Designing a minibinder for a TetR/AcrR family regulator

The site on this Streptomycetaceae TetR/AcrR family transcriptional regulator posed a problem of mixed chemistry. Its largely helical surface combined small nonpolar side chains, aromatic rings and charged groups, so a binder had to cover greasy patches without stranding polar atoms away from water. All structures and binding effects described here were inferred by computation, not observed.

Target sequence: METVSNPSLPALRGNVLAVDLLRACVRHDADDVRDLLGELNTAMRRLTDPAGGVALYHHAKYRAEEMFADAVEALGCRPGDTAALPTTTVAVEVVVTMGRVMMPADVAAALRAFADGDFGLISNLDGLNRMAAVSLATAAAERAAASPEAVLEKLDRLRSAFSS

Starting 77-residue binder: MEELDELEEELKERLENSDDDFLELLFSYLIYDIKQYKKRPKFYPSKTPEQQKESVERELESLMEYWEEVKRYRESQ

The two are predicted to dock like this:
Amino acid sequence: METVSNPSLPALRGNVLAVDLLRACVRHDADDVRDLLGELNTAMRRLTDPAGGVALYHHAKYRAEEMFADAVEALGCRPGDTAALPTTTVAVEVVVTMGRVMMPADVAAALRAFADGDFGLISNLDGLNRMAAVSLATAAAERAAASPEAVLEKLDRLRSAFSS
Amino acid sequence: MEELDELEEELKERLENSDDDFLELLFSYLIYDIKQYKKRPKFYPSKTPEQQKESVERELESLMEYWEEVKRYRESQ
Repeated sequence: METVSNPSLPALRGNVLAVDLLRACVRHDADDVRDLLGELNTAMRRLTDPAGGVALYHHAKYRAEEMFADAVEALGCRPGDTAALPTTTVAVEVVVTMGRVMMPADVAAALRAFADGDFGLISNLDGLNRMAAVSLATAAAERAAASPEAVLEKLDRLRSAFSS
Repeated sequence: MEELDELEEELKERLENSDDDFLELLFSYLIYDIKQYKKRPKFYPSKTPEQQKESVERELESLMEYWEEVKRYRESQ
């Protein structure tokens, strides 16, 4: 669909929501993660504006996927770069967030595999489970290379681009 | 990849034959999913083309079920 890049209200809100979900993951704010995923779920059930809800969900999905792809490229462009620090940081992020956010077993397994350097298991997830997993994995990957403050500043700039 | 290309073409035909703006939006997003998948770098740990096809097919089924709910809601108004 050529219109996905067009600035419509659902598209802008979807992009902002995806950035906010990632921000919540970087902050280890499990309540905010839950609330944002709940917001997406509610939009997908909004029979009074089904087109707006579907658009919101898909734009959030596309943005989350783009951010995940960028983060994985930074890690995956260095075959054998499983240095203990990035893996340890990922494992810490995963353990902390999973202890605060209720997750289906498949999501938890995919994140544990990601923490061990298996970037492919997330590929088996769909829907809101995938959005949660890719956002958490993206946060962990971003944090492997930068402070939480630096990652949040980057996300604030990206968010501003969608709020114009 | 050949099977994913066939699905993309099927979705384009369904888009052209749609008689409702919601269905056009639905098929447009599914087509976009396939296009975005094709743009990802090969080293990116993503679904195989077969897994992507299955994922798009599952989403299509889910959205078609939602479309039935939308129709029922419209009829009840």

The binder faced the target with its second helix (including F22, L25, Y29 and Y32), a loop (R40 to K47) and its third helix (Q51 to Y73). Each round was compared with the parent sequence, meaning the best design so far. Mutations always refer to the binder, and target residues are marked as such.

Round 1 tested Y29K+K35V+Y44R. Y29 lay across target V4, V54, A55, H58, H59 and Y62, Y44 rested on target F68, A69 and V72, and K35 had no stable partner. The combination was predicted to weaken binding greatly, and the binder could not be placed reliably. Exchanging two aromatic rings for flexible cations probably sacrificed nonpolar contact.

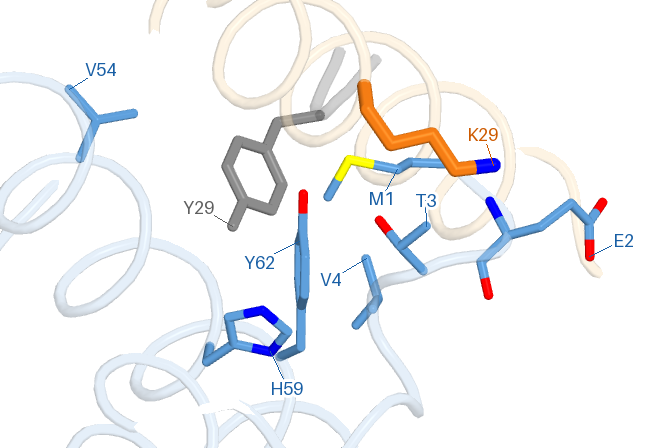
Y29K, laid onto the earlier pose near target V54, H59 and Y62, with the old side chain gray, the new one orange and target residues blue. Throughout, dashed lines are the polar contacts of just the one model drawn; the text goes by what most predictions agree on, which may be fewer bonds.

Round 2 tested F43I+S46G+Y66F. F43 touched target E73, and S46 grazed target S123. Y66 hydrogen-bonded to the backbone of target M44 and R46 while resting on target L47, P50 and V54. This design ranked better and became the parent sequence. In a shifted pose, I43 met target E65, G46 grazed target G80, and F66 lay against target R45, L47 and P50 without the hydroxyl's bonds. Binder P45 gained a backbone hydrogen bond to target S123. Glycine's flexibility may have helped the loop settle, but no mutation was tested alone.

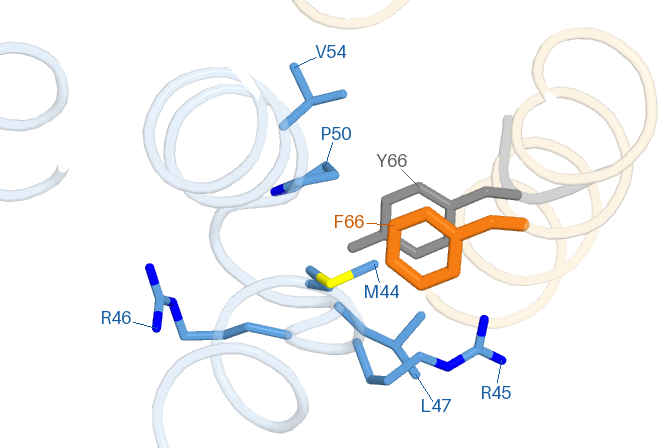
Y66F beside target M44, R46, L47 and P50.

Round 3 paired Y29S+I43D, replacing the ring that spanned target V54 to Y62 and the isoleucine against target E65. Predicted binding diminished sharply. S29 reached only target H58, and D43 moved to target A69. Serine was probably too small to cover the patch, and aspartate brought negative charge toward an acidic helix.

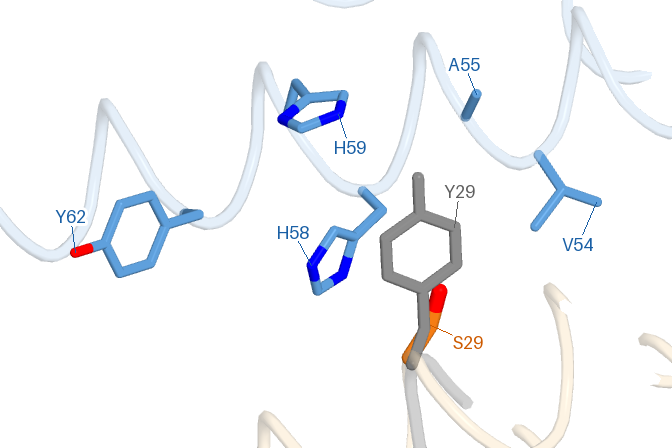
Y29S with target V54, A55, H58, H59 and Y62.

In round 4, Y44W+P45M+Y73I altered Y44, by then only skimming the target, P45, which sat on target F68 and F119, and Y73, which covered target L47 and T48. The variant ranked far worse, with no dependable pose. Losing proline's rigidity may have unsettled the loop, though either aromatic replacement could also have mattered.

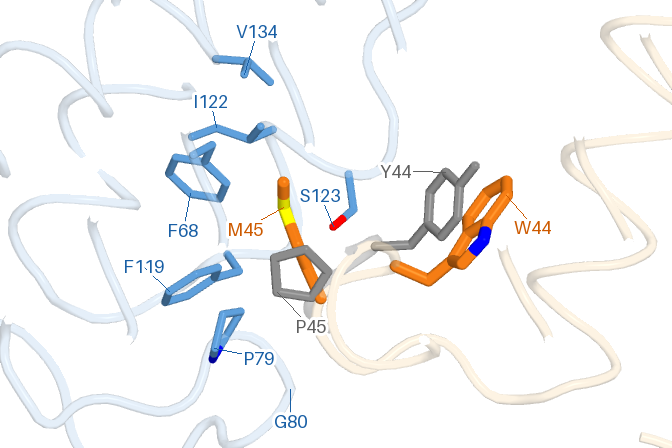
P45M and Y44W near target F68, F119 and S123.

Round 5 introduced Q51L+F66I+E69I. Q51 touched target N124, F66 lay on target R45, L47 and P50, and E69 brushed target L47. Binding was predicted to weaken greatly, and the placement became uncertain. Aliphatic side chains may have been a poor match for polar target N124 and the exposed backbone near target R45.

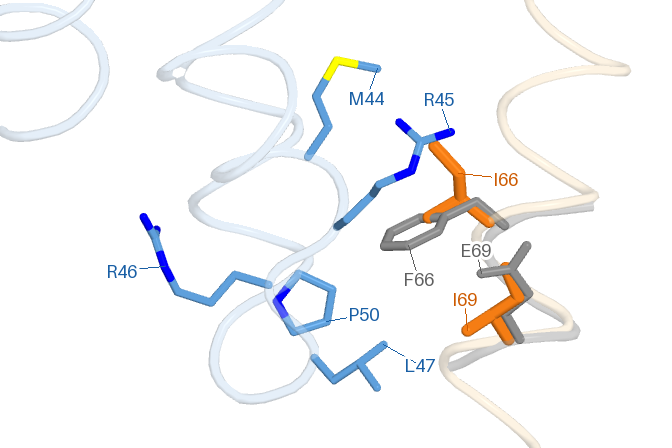
F66I and E69I near target R45, L47 and P50.

Round 6 tried F22A+Y32W+V70A, where F22 had covered target P50 and V54, Y32 target Y62, and V70 target P50. It ranked far worse. A22 touched target P50 and A51 but not V54, A70 met target L47 and P50, and W32 contacted target H58 and Y62. Binder Y29 and D33 lost interactions with target Y62. The alanines probably left space unfilled, while tryptophan may have crowded its neighbors.

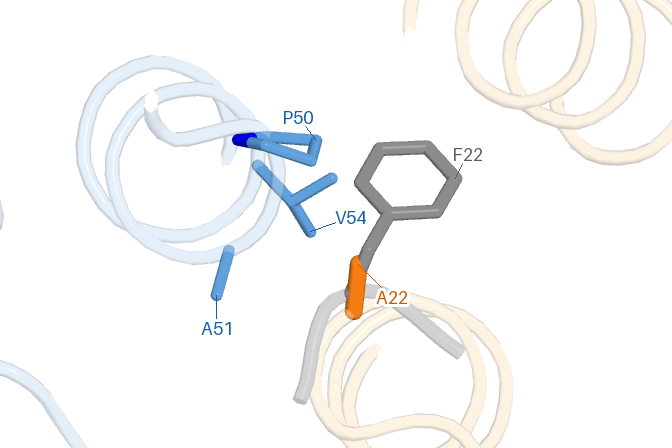
F22A beside target P50, A51 and V54.

Round 7 made S55Q+E69V at the margins, where S55 skimmed target N124 and D126, and E69 skimmed target L47. The pair was predicted to diminish binding heavily, and no reliable complex emerged. Such light contacts did not explain the result, although valine generally supports a helix less well than glutamate.

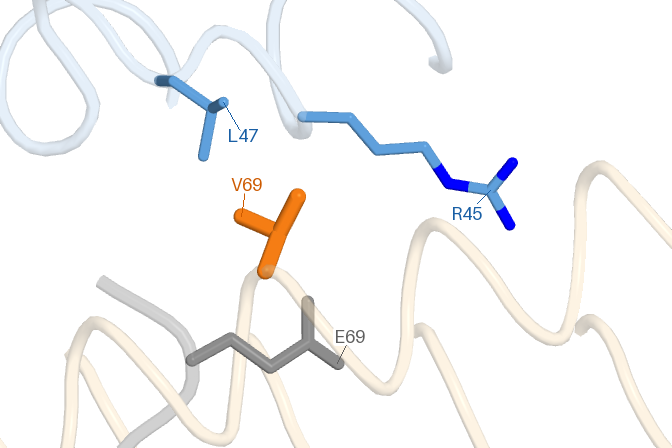
E69V near target R45 and L47.

Round 8 combined Y29N+Q51E+S55D, changing the tyrosine across target V54 to Y62 and the two residues near target N124. The design ranked far worse. N29 retained only target H58, and E51 had no lasting partner. D55 formed a salt bridge with target R130, which apparently could not make up for the lost aromatic coverage.

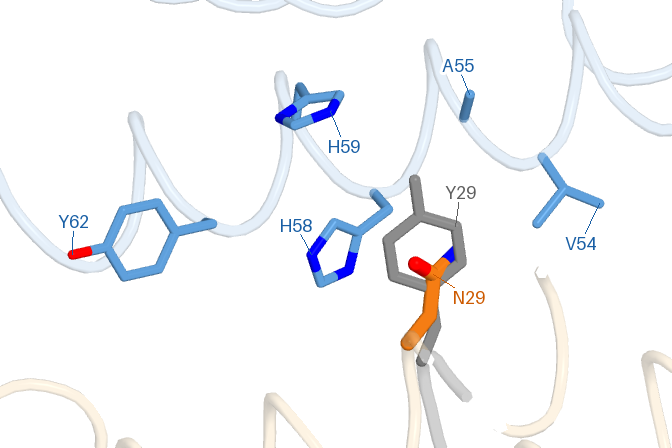
Y29N with target V54, H58, H59 and Y62.

Round 9 tested R58F+E59L+Y73H. R58 formed a salt bridge with target D126, E59 paired with target K61 and hydrogen-bonded to target H58, and Y73 covered target L47 and T48. Predicted binding weakened severely, leaving the pose unresolved. Nonpolar replacements could not form those salt bridges, which likely contributed.

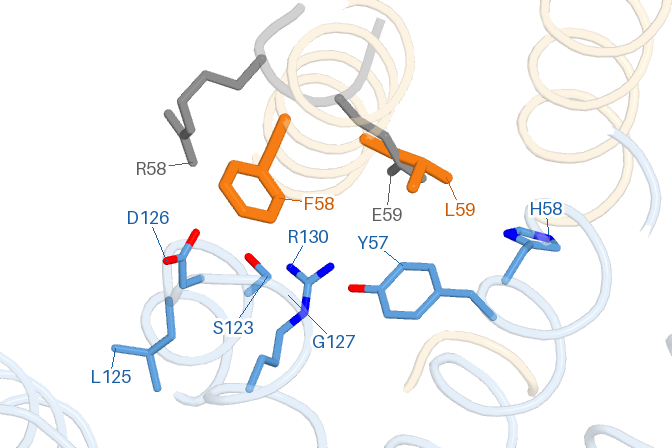
E59L and R58F near target H58, D126 and R130.

In round 10, I43L+Y73E replaced the isoleucine on target E65 and the ring on target L47 and T48. This variant ranked worse. L43 shifted to target A69, E73 of the binder found no stable contact, and binder R40 lost salt bridges to target D70 and E73. A carboxylate was probably a poor cover for the target's leucine.

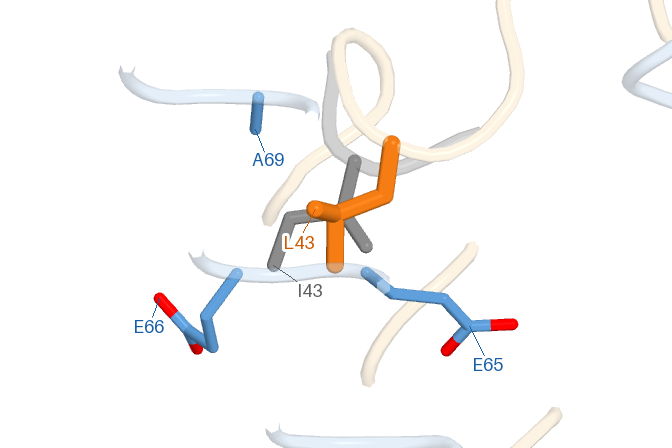
I43L beside target E65, E66 and A69.

Round 11 brought F22M+Y32A+F66M, removing the rings on target P50 and V54, on target Y62, and on target R45, L47 and P50, respectively. It was predicted to diminish binding greatly. M22 touched target P50 and A51, A32 only brushed target H58, and M66 turned to target V54. Binder Y29 and D33 again lost their hold on target Y62, suggesting that Y32 helped organize this region.

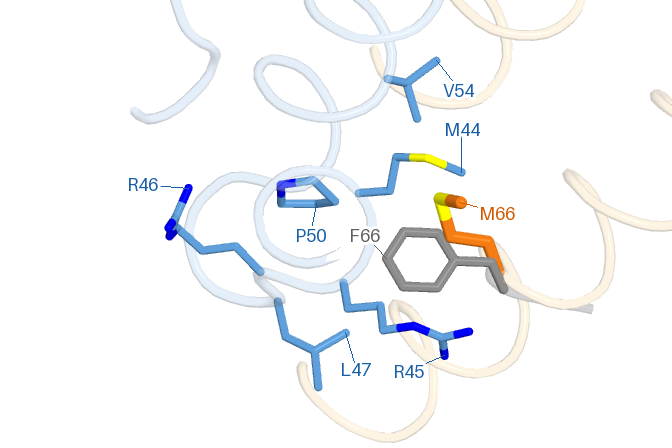
F66M near target R45, L47, P50 and V54.

Round 12 tested Q51E+F66R, with Q51 starting against target N124 and F66 against target R45, L47 and P50. The pair was predicted to boost binding and became the new parent sequence. E51 still touched target N124, while R66 lay along target R45 and hydrogen-bonded to the backbone of target M44, R45 and R46. Binder F22 regained target A51 and L26 reached target V54, although Y29 lost target H59 and E59 lost its salt bridge. Carbonyls at a helix end often lack partners, so arginine's donors offered a plausible explanation, though its effect was not separated from that of Q51E.

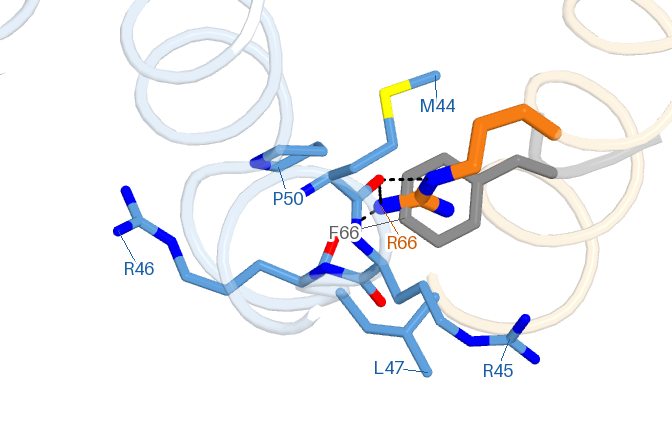
F66R beside target M44, R45 and R46.

Round 13 applied K42E+I43D to the loop. K42 rested on target A69 and E73, while I43 touched target E65 and made a backbone hydrogen bond to target R130. The variant ranked far worse. E42 only skimmed target P79, and D43 only skimmed target A69. Repulsion from the target's acidic E65, E66, D70 and E73 was a likely cause.

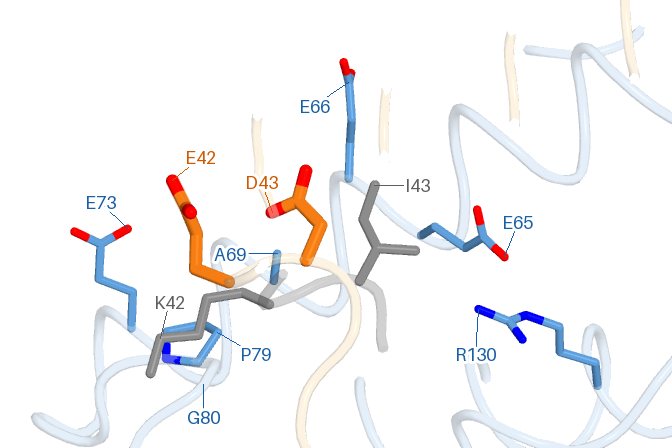
I43D and K42E near target E65, E66, A69 and E73.

Round 14 tried F22L+E51N+L63Q. F22 covered target P50, A51 and V54, E51 touched target N124, and L63 grazed target M44. Binding was predicted to weaken greatly. The pose shifted, with L22 keeping only target P50, N51 lacking a consistent partner and Q63 brushing target V54, Y57 and H58. Like alanine and methionine at position 22, leucine missed target V54, suggesting that the ring's reach mattered.

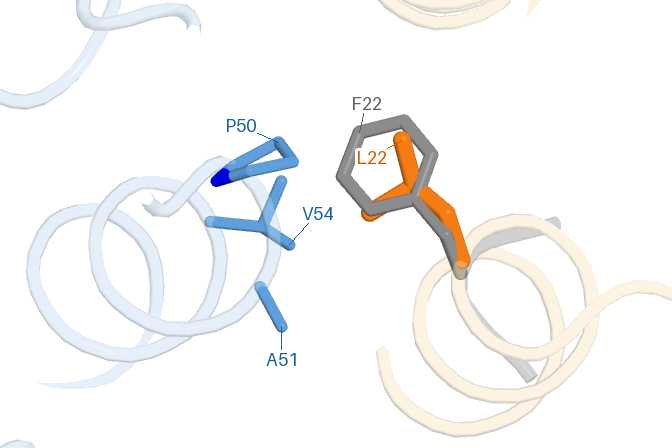
F22L beside target P50, A51 and V54.

Round 15 made L25M+K42R, changing the leucine on target A51 and the lysine on target A69 and E73. It ranked far worse. M25 reached target A51 and A55, but R42 only grazed target E65, and binder F22 and L26 lost target A51 and V54, respectively. The longer residue at 25 may have disturbed the seating of the second helix.

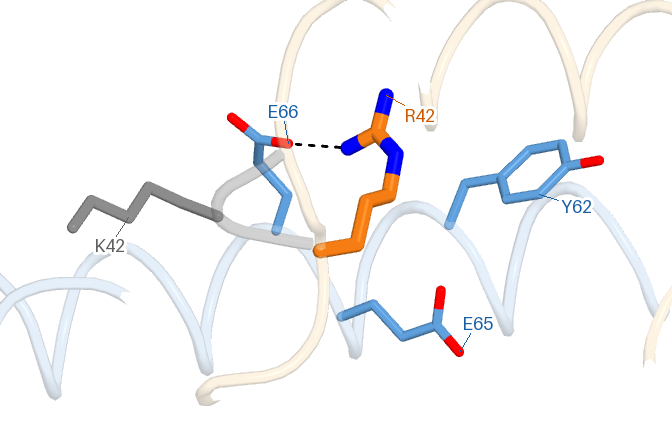
K42R near target Y62, E65 and E66, with the old binder laid onto the new pose.

Round 16 tested Y29S+Y32V+Y73W. Y29 spanned target V54, A55, H58 and Y62, Y32 lay on target Y62, and Y73 covered target L47 and T48. The set was predicted to diminish binding sharply. V32 touched target H58 and Y62, and W73 kept the tyrosine's partners, but S29 again held only target H58. Lost coverage at 29 seemed the likeliest cause.

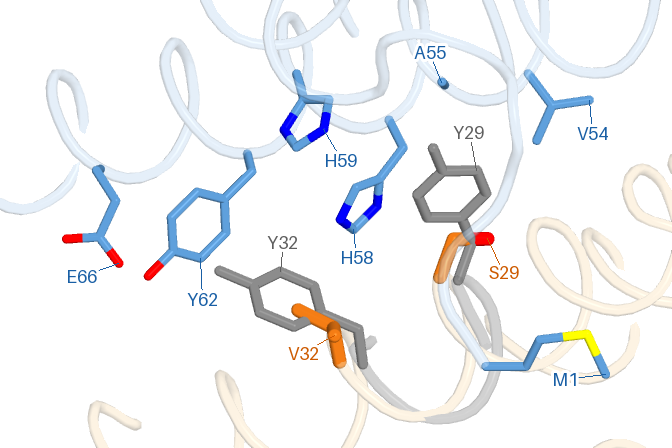
Y29S and Y32V near target V54, H58 and Y62.

Round 17 combined L25F+K42R, again replacing the residues on target A51 and on target A69 and E73. This design ranked far worse. F25 touched target A51 and A55, and R42 formed a salt bridge with target E73, but binder L26 lost target V54 and P45 lost target F68. Extra bulk at 25 may again have interfered, but because both such variants carried K42R, the causes could not be separated.

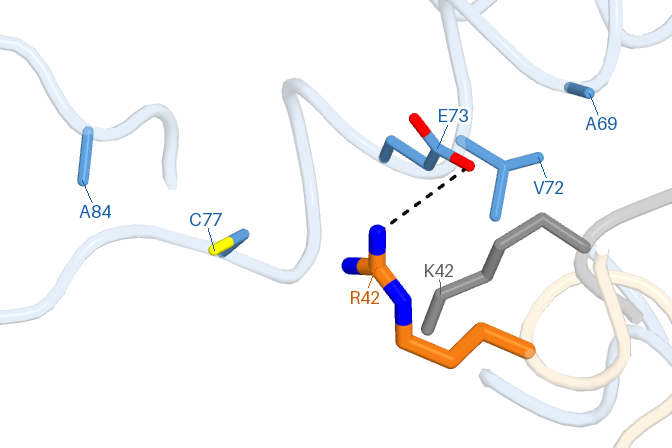
K42R beside target A69, V72 and E73.

Round 18 tested Y29R+K42T, replacing the ring over target V54, A55, H58 and Y62 and the lysine on target A69 and E73. The pair was predicted to weaken binding. R29 kept target H58 and Y62 and hydrogen-bonded to target H59, but left target V54 and A55. T42 touched target A69 and V72 and hydrogen-bonded to target E73. Arginine's flat end group may have partly imitated the ring without covering the nonpolar patch.

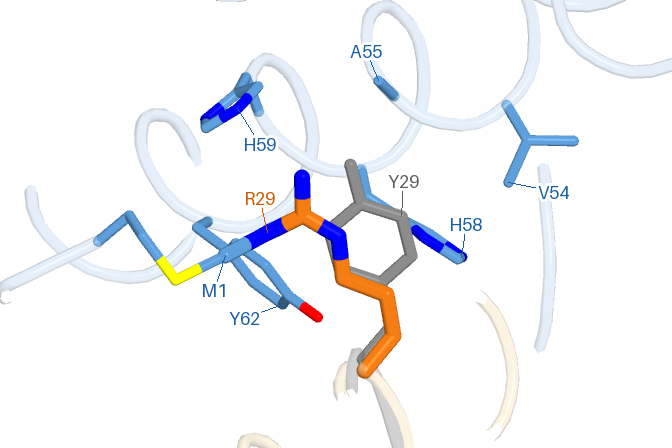
Y29R with target V54, A55, H58, H59 and Y62.

The best design overall was the parent sequence from round 12, carrying F43I+S46G+Q51E+Y66R relative to the start. It ranked far better than the starting binder, and its interface was predicted with confidence.

Final sequence: MEELDELEEELKERLENSDDDFLELLFSYLIYDIKQYKKRPKIYPGKTPEEQKESVERELESLMERWEEVKRYRESQ

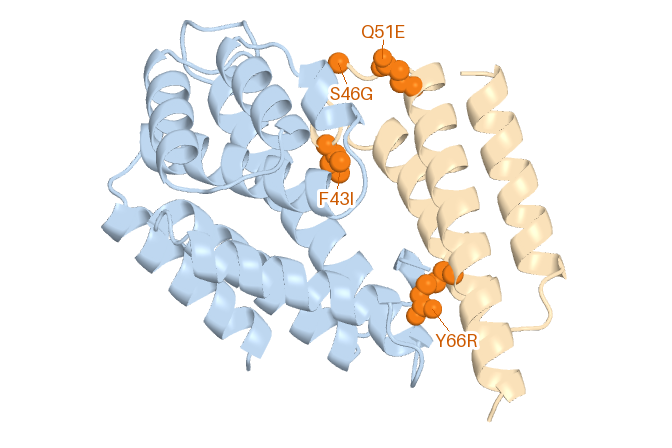
The whole final complex, with the target pale blue, the binder pale orange and side chains that differ from the start as orange spheres.

Since every round changed several residues, the preferences at single positions remained inferences. The predictions favored aromatic coverage from the second helix, with F22 on target P50, A51 and V54, Y29 across target V54, A55, H58 and Y62, and Y32 on target Y62. L25 fitted against target A51, and D33 paired with target K61. In the loop, they favored basic R40 and K42 facing the target's acidic helix, nonpolar I43, and P45 on target F68 and F119, followed by glycine. On the third helix, they favored E51 beside target N124, R58 paired with target D126, R66 donating hydrogen bonds to the backbone of target M44 to R46, V70 on target P50, and Y73 over target L47 and T48.

The predictions disfavored designs that removed the rings at 22, 29, 32 or 73, enlarged 25, put acids at 42 or 43, replaced P45, placed β-branched residues at 69, or traded the charges at 58 and 59 for nonpolar groups.